User: What chemical problem does this site on a PASTA domain-containing protein from Pseudonocardia pose for a nanobody?

Model: The surface is rich in glutamines and carries acidic groups, with a few hydrophobic side chains among them. Polar groups give up water when buried, so a binder has to repay them with well-placed partners. Every structure and outcome here is computed, with none measured in a lab.

User: Here is the target: MPRRRIALALLAVAGIAGCASSGPTWTMPDVVGQNLQAAQDAVQQPTGFEVRVTTRDLSGADRTQVEDVEWRVCTQTPEPGAEITRESMVDLGVVRQAEDC

And the starting nanobody, numbered sequentially: QVQLQESGGGLVQPGGSLRLSCAASGSISNINPMGWYRQTPGNQRELVATISSSGSTYYADSLKGRFTISRENAENTVYLQMNSLKPEDTAIYYCKYVQRLSVGINEDYWGQGTQVTVSS

Structure prediction before any mutation:
Amino acid sequence: MPRRRIALALLAVAGIAGCASSGPTWTMPDVVGQNLQAAQDAVQQPTGFEVRVTTRDLSGADRTQVEDVEWRVCTQTPEPGAEITRESMVDLGVVRQAEDC
Amino acid sequence: QVQLQESGGGLVQPGGSLRLSCAASGSISNINPMGWYRQTPGNQRELVATISSSGSTYYADSLKGRFTISRENAENTVYLQMNSLKPEDTAIYYCKYVQRLSVGINEDYWGQGTQVTVSS
């Protein structure tokens, strides 16, 4: 019987008076212009792949990005230099490499 | 389903070296990011090193120069070479595998951990 330990992910965030760290923070890199694979790595490697990254097809065709290197980042949220945490929503607007932003 | 097996931990004197291995098996379809973390009692897991799908490496600042992450020809096995070990490196070391299901969607898999103890 395999042992499965489900960690209870509950932490009350009330009363942050600077006595307790709110967790690690990182700096959002500038990834506009990079292919999607490189952009995801730039965001995620320093965080240990703990910050979630989402993507959006800017053409409006809602195409699935199967091969990351065939897509290019046109927009990013948050902006370069912004502080991000494990709770941040990093969103990358993408097009295919040959398409205009 | 991905399963990870760490090995190579043990007892070592300060200044010694260890090489940890993590073998991934199961539903492995692509080259995915992997990494090493460590945890001491009463603390959260902390990042040690990562290696991306493309082979790019990242190291926690405090470990720079002493530890090296690598991935060999098998692509499903990563190593952590730990040199110049100090008592503060004593911890359980965990391997992590990040399976990309699609762009922007990942699933994390963790090993069971291997104990590293640095003591005279």

Is the Y58F+V98T variant a weaker or stronger partner for the target?

Model: Much weaker, the prediction suggests. In the parent sequence, Tyr58 in CDR2 rests against target Gln45 and Pro46, and Val98 in CDR3 against target Phe49. The variant has no reliable pose. A hydroxyl beside Phe49 may be costly, but this pair cannot separate the mutations.

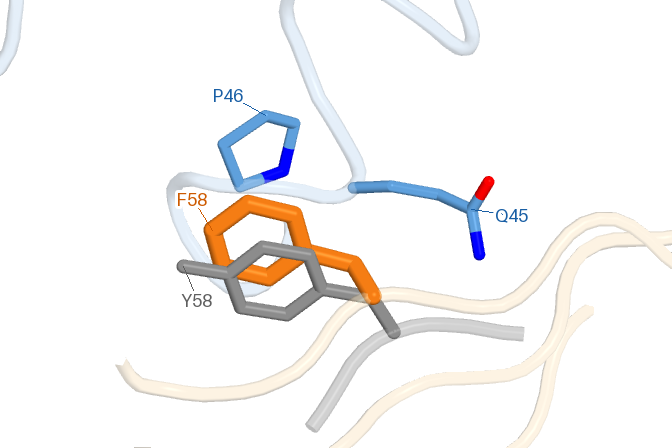
Y58F near target Gln45 and Pro46, with the old side chain gray, the new one orange and target residues blue. Only one of the repeated predictions is pictured each time, with dashes for its possible hydrogen bonds; some don't hold up in repeat predictions, and the text doesn't count them.

User: Does P33A+T57N disrupt association with the target?

Model: No, it is predicted to promote association. Ala33 in CDR1 touches target Phe49 as proline did, and CDR2 position 57 still only grazes target Gln45. That glutamine gains a hydrogen bond from binder Ser56 but loses packing from Ser52. Neither mutation can take sole credit, and both enter the parent sequence.

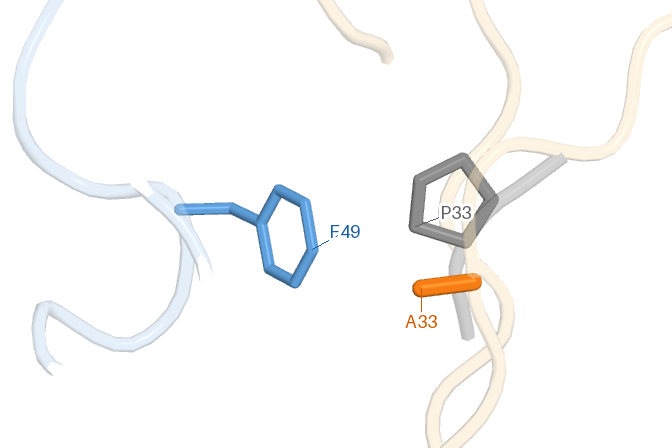
P33A beside target Phe49.

User: If we introduce V103Q, should we expect improvement?

Model: No, expect a decline. Val103 in CDR3 nestles against target Leu36 and Thr55, whereas glutamine only brushes its surroundings. Binder Gly104 also loses its backbone hydrogen bond to target Gln40. A long polar side chain seems a poor substitute here.

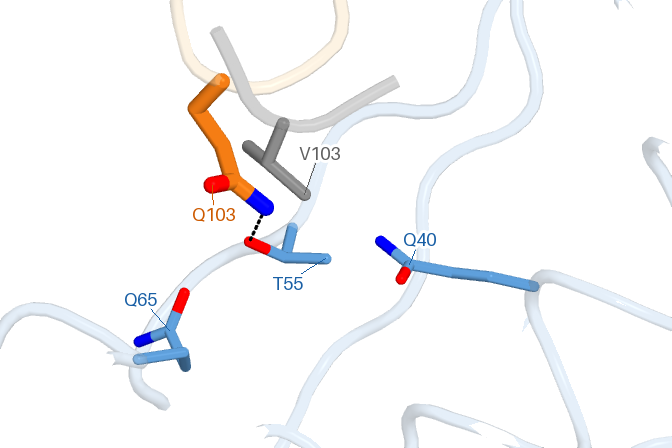
V103Q near target Gln40, Thr55 and Gln65, with the old binder laid onto the new pose.

User: Any binding penalty from S52N+V103F?

Model: Yes, a predicted penalty. Asn52 in CDR2 keeps serine's hydrogen bond to target Asp41, and Phe103 touches more of the target than valine does. Yet binder Ser54, Ser56 and Gly104 lose hydrogen bonds to target Asp41, Gln45 and Gln40, respectively. Either larger residue could be displacing its neighbors.

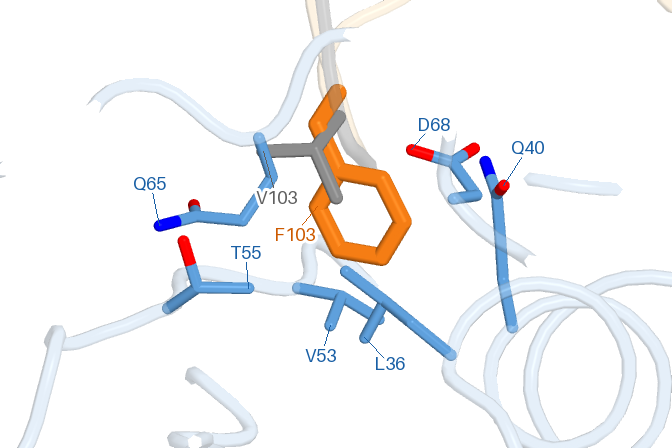
V103F among target Leu36, Gln40, Val53, Thr55, Gln65 and Asp68.

User: Before I order S54N+N57Y, does it hurt binding?

Model: Yes, modelled binding suffers. Asn54 in CDR2 retains serine's hydrogen bond to target Asp41 and adds packing on target Gln37, while Tyr57 remains at the fringe of target Gln45. These contacts don't explain the decline.

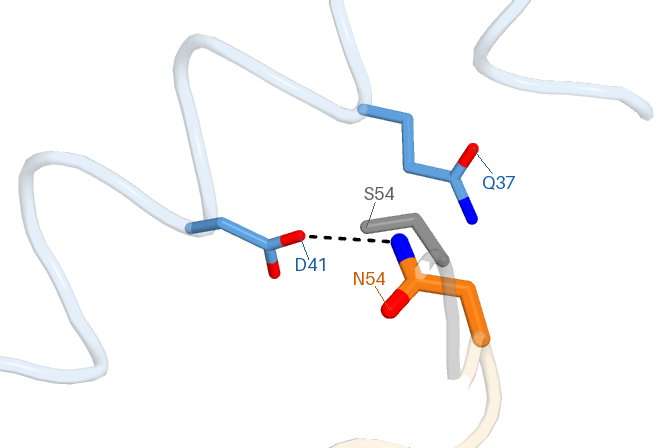
S54N beside target Gln37 and Asp41.

User: Suppose someone swaps in S52R. Is that an upgrade?

Model: No, a large predicted downgrade. Binder Ser52 hydrogen-bonds to target Asp41, and with arginine no dependable pose emerges. Its charge suits aspartate, but it is probably too long for this spot.

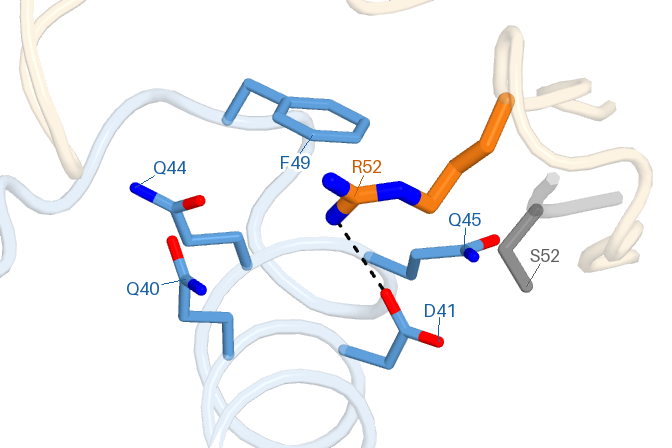
S52R near target Gln40, Asp41, Gln44, Gln45 and Phe49.

User: Does S53P+G104L make a weaker or stronger partner?

Model: Far weaker in the prediction, with no trustworthy pose. Ser53 in CDR2 only skims target Gln37, while the Gly104 backbone in CDR3 hydrogen-bonds to target Gln40 and Gln44. Proline could distort one loop, or leucine could crowd the other.

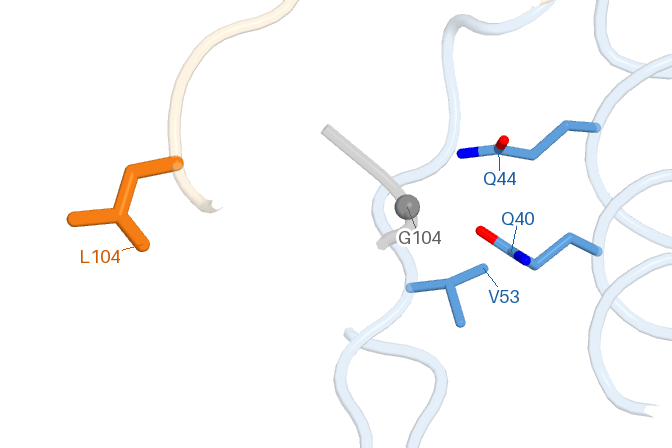
G104L near target Gln40, Gln44 and Val53, with the variant laid onto the earlier design's pose.

User: Does N106I disrupt association?

Model: Yes, according to the prediction. Asn106 in CDR3 hardly reaches target Gln44 and Phe49. Isoleucine packs against Phe49, but the pose shifts, and binder Tyr37, Thr50 and Ser52 lose hydrogen bonds to target Gly48, Gln45 and Asp41. The replacement contacts apparently don't compensate.

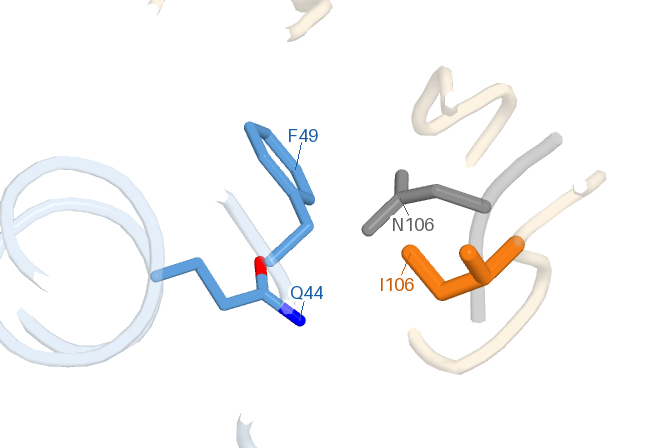
N106I beside target Gln44 and Phe49.

User: Should we expect G104V to improve the binder?

Model: No, expect a steep decline. Glycine's backbone bonds to target Gln40 and Gln44, and valine leaves no credible pose. Together with the leucine design, this suggests that the close approach needs glycine's small size or flexibility.

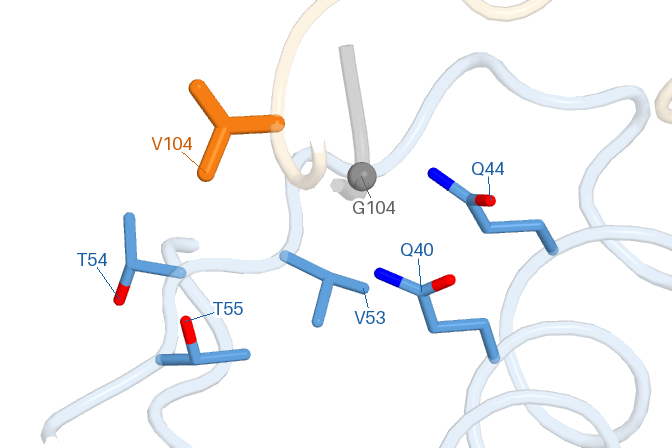
G104V near target Gln40, Gln44, Val53, Thr54 and Thr55.

User: Is there a binding penalty from N32A?

Model: Yes, the prediction shows one. Asn32 in CDR1 lies loosely against target Gln37, Asp41, Gln44 and Phe49, and alanine keeps only a faint touch on Phe49. Even light polar contact here may be useful.

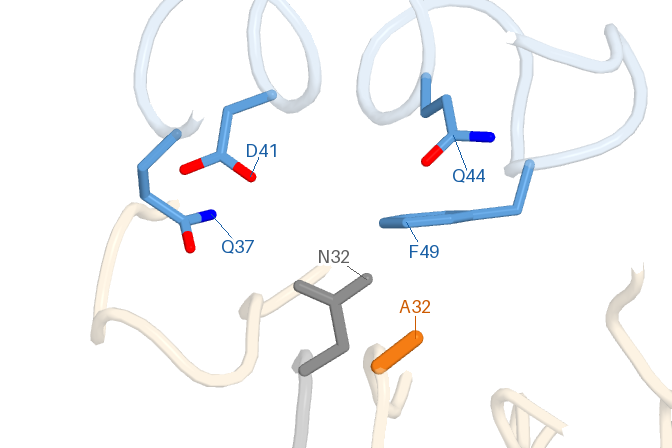
N32A near target Gln37, Asp41, Gln44 and Phe49.

User: Before V103H goes on the order sheet, does it hurt binding?

Model: Yes, predicted binding drops. Histidine keeps valine's contact with target Thr55 but loses Leu36, and binder Gly104 again lets go of target Gln40. The ring probably unsettles the adjacent backbone.

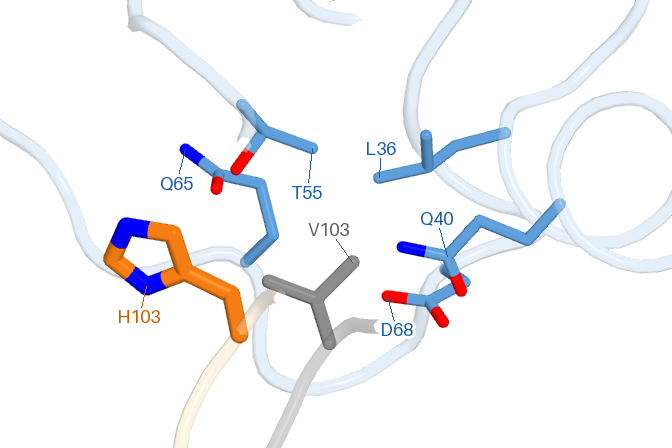
V103H among target Leu36, Gln40, Thr55, Gln65 and Asp68.

User: Would swapping in N32R be an upgrade?

Model: Yes, a large predicted upgrade. Where asparagine only brushed the surface, arginine forms a salt bridge with target Asp41 and packs against Phe49, likely thanks to its reach and charge. Binder Ser53 gains a hydrogen bond to target Gln37, and Val103 reaches target Gln65. This becomes the parent sequence.

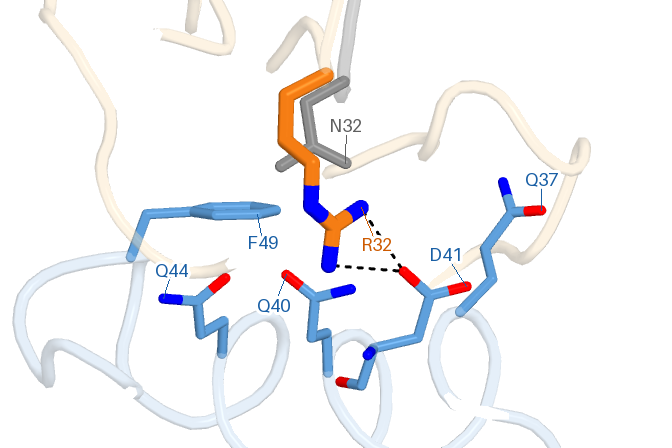
N32R near target Gln37, Gln40, Asp41, Gln44 and Phe49.

User: Is the R32H variant a weaker or stronger partner?

Model: Much weaker, it appears, as no convincing pose is predicted. Histidine is shorter and mostly uncharged, so it probably cannot reproduce arginine's salt bridge to target Asp41 while leaning on Phe49.

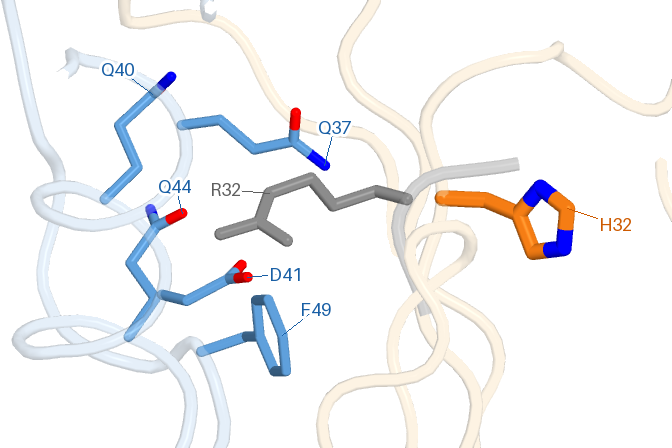
R32H near target Gln37, Gln40, Asp41, Gln44 and Phe49.

User: Does R100L disrupt association?

Model: Yes, computed association weakens. Arg100 in CDR3 forms a salt bridge with target Asp68 and hydrogen-bonds to the target's Gln65 backbone. Leucine can do neither and finds no lasting contact. Binder Tyr37 and Ser53 also lose hydrogen bonds, so arginine may steady the wider interface.

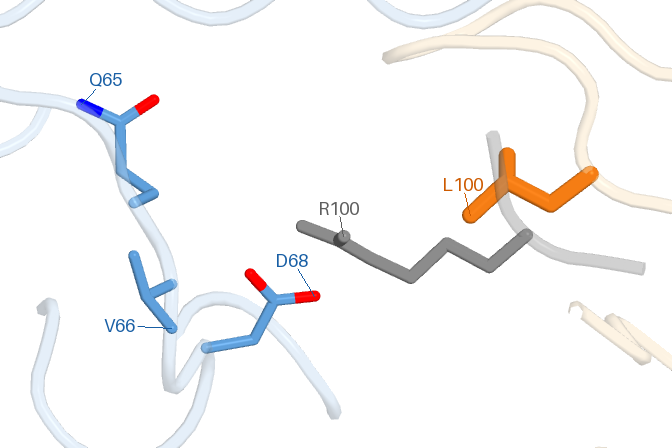
R100L near target Gln65, Val66 and Asp68.

User: If we introduce S53N, should the binder improve?

Model: Yes, improvement is expected. Asparagine hydrogen-bonds to target Gln37 as serine did. Binder Ser52 regains packing on target Gln45, while Val103 leaves target Gln65. The amide may meet Gln37 more comfortably, though the contacts give no clear reason. The parent sequence now carries Asn53.

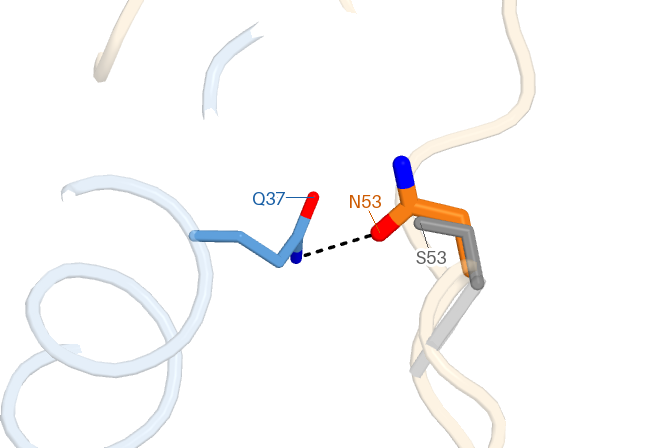
S53N beside target Gln37.

User: Any penalty from Y58F alone?

Model: None predicted, and no bonus either, so Tyr58 stays. Phenylalanine covers target Gln45 and Pro46 just as tyrosine does, suggesting that the hydroxyl is dispensable. That casts suspicion on V98T in the first design, although the parent sequence has since changed.

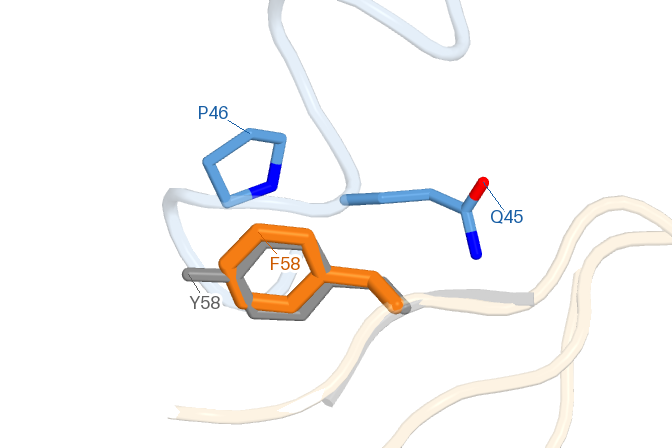
Y58F against target Gln45 and Pro46.

User: Before I order S54N+Y58S, does it hurt binding?

Model: Yes, predicted binding suffers badly. Asn54 keeps the hydrogen bond to target Asp41 but loses the packing that Ser54 now makes on target Gln37. Ser58 still touches target Gln45 but no longer Pro46. Losing the ring may matter, though Asn54 could share the blame.

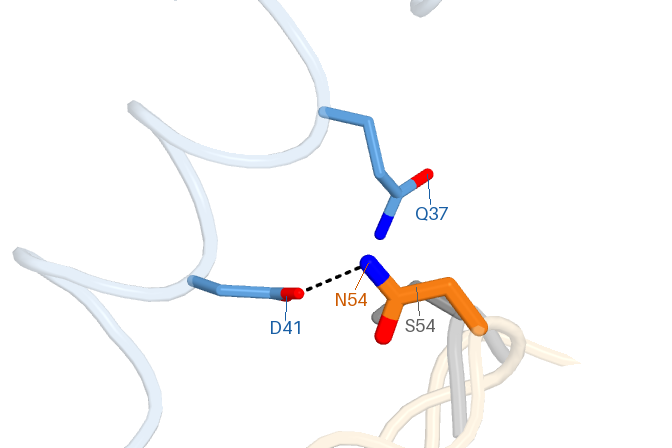
S54N near target Gln37 and Asp41.

User: Suppose someone swaps in V103Y. An upgrade?

Model: No, a predicted downgrade. Tyrosine keeps valine's packing and adds hydrogen bonds to target Gln40 and Asp68. However, binder Gly104 loses its bonds to target Gln40 and Gln44, and Arg100 its bond to target Gln65. Every larger residue tried here costs the Gly104 bond to Gln40, which suggests crowding.

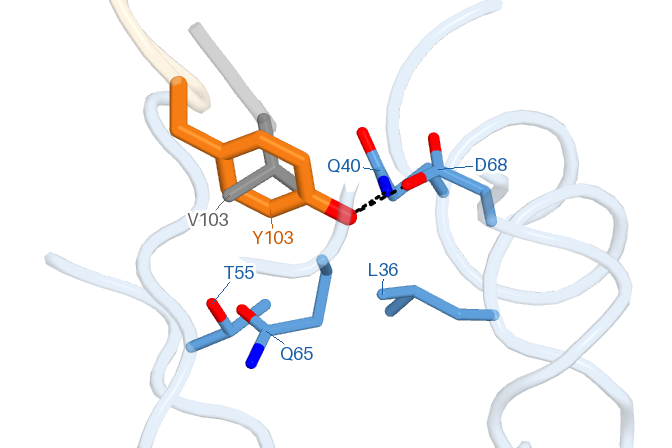
V103Y among target Leu36, Gln40, Thr55, Gln65 and Asp68.

User: Is the S54T variant a weaker or stronger partner?

Model: Weaker, by prediction. Threonine still packs on target Gln37 but loses serine's hydrogen bond to target Asp41. Its extra methyl may turn the hydroxyl away.

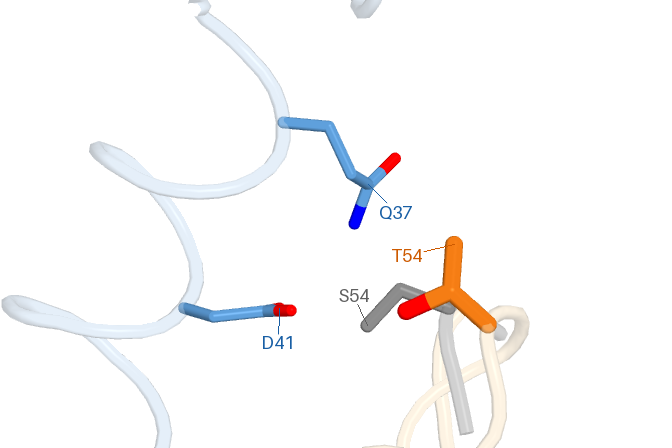
S54T beside target Gln37 and Asp41.

User: Which design comes out best overall?

Model: The one carrying N32R+P33A+S53N+T57N, predicted to bind far better than the start, with a confidently modelled interface.

Its sequence is: QVQLQESGGGLVQPGGSLRLSCAASGSISNIRAMGWYRQTPGNQRELVATISNSGSNYYADSLKGRFTISRENAENTVYLQMNSLKPEDTAIYYCKYVQRLSVGINEDYWGQGTQVTVSS

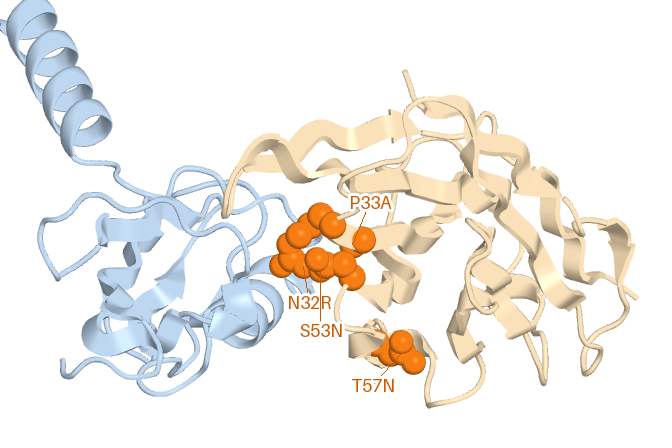
The final complex, with the target pale blue, the binder pale orange and side chains that differ from the start as orange spheres.

User: So what does this target want from a binder?

Model: The predictions favor arginines at binder positions 32 and 100, pairing with target Asp41 and Asp68. In CDR2 they favor small polar residues, with Ser52 and Ser54 meeting target Asp41, Asn53 meeting Gln37, and Thr50 and Ser56 meeting Gln45. An aromatic ring at binder position 58 suits target Gln45 and Pro46. Binder Ala33 and Val98 rest on target Phe49, while Tyr37 and Lys96 hold the target's Gly48 backbone.

In CDR3, they favor compact Val103 against target Leu36 and Thr55, followed by Gly104, whose backbone bonds to target Gln40, Gln44 and Val53. They disfavor extra bulk at binder positions 52, 54, 103 and 104, isoleucine at 106, and replacing either arginine. Added contacts seem to help only when the surrounding hydrogen bonds survive.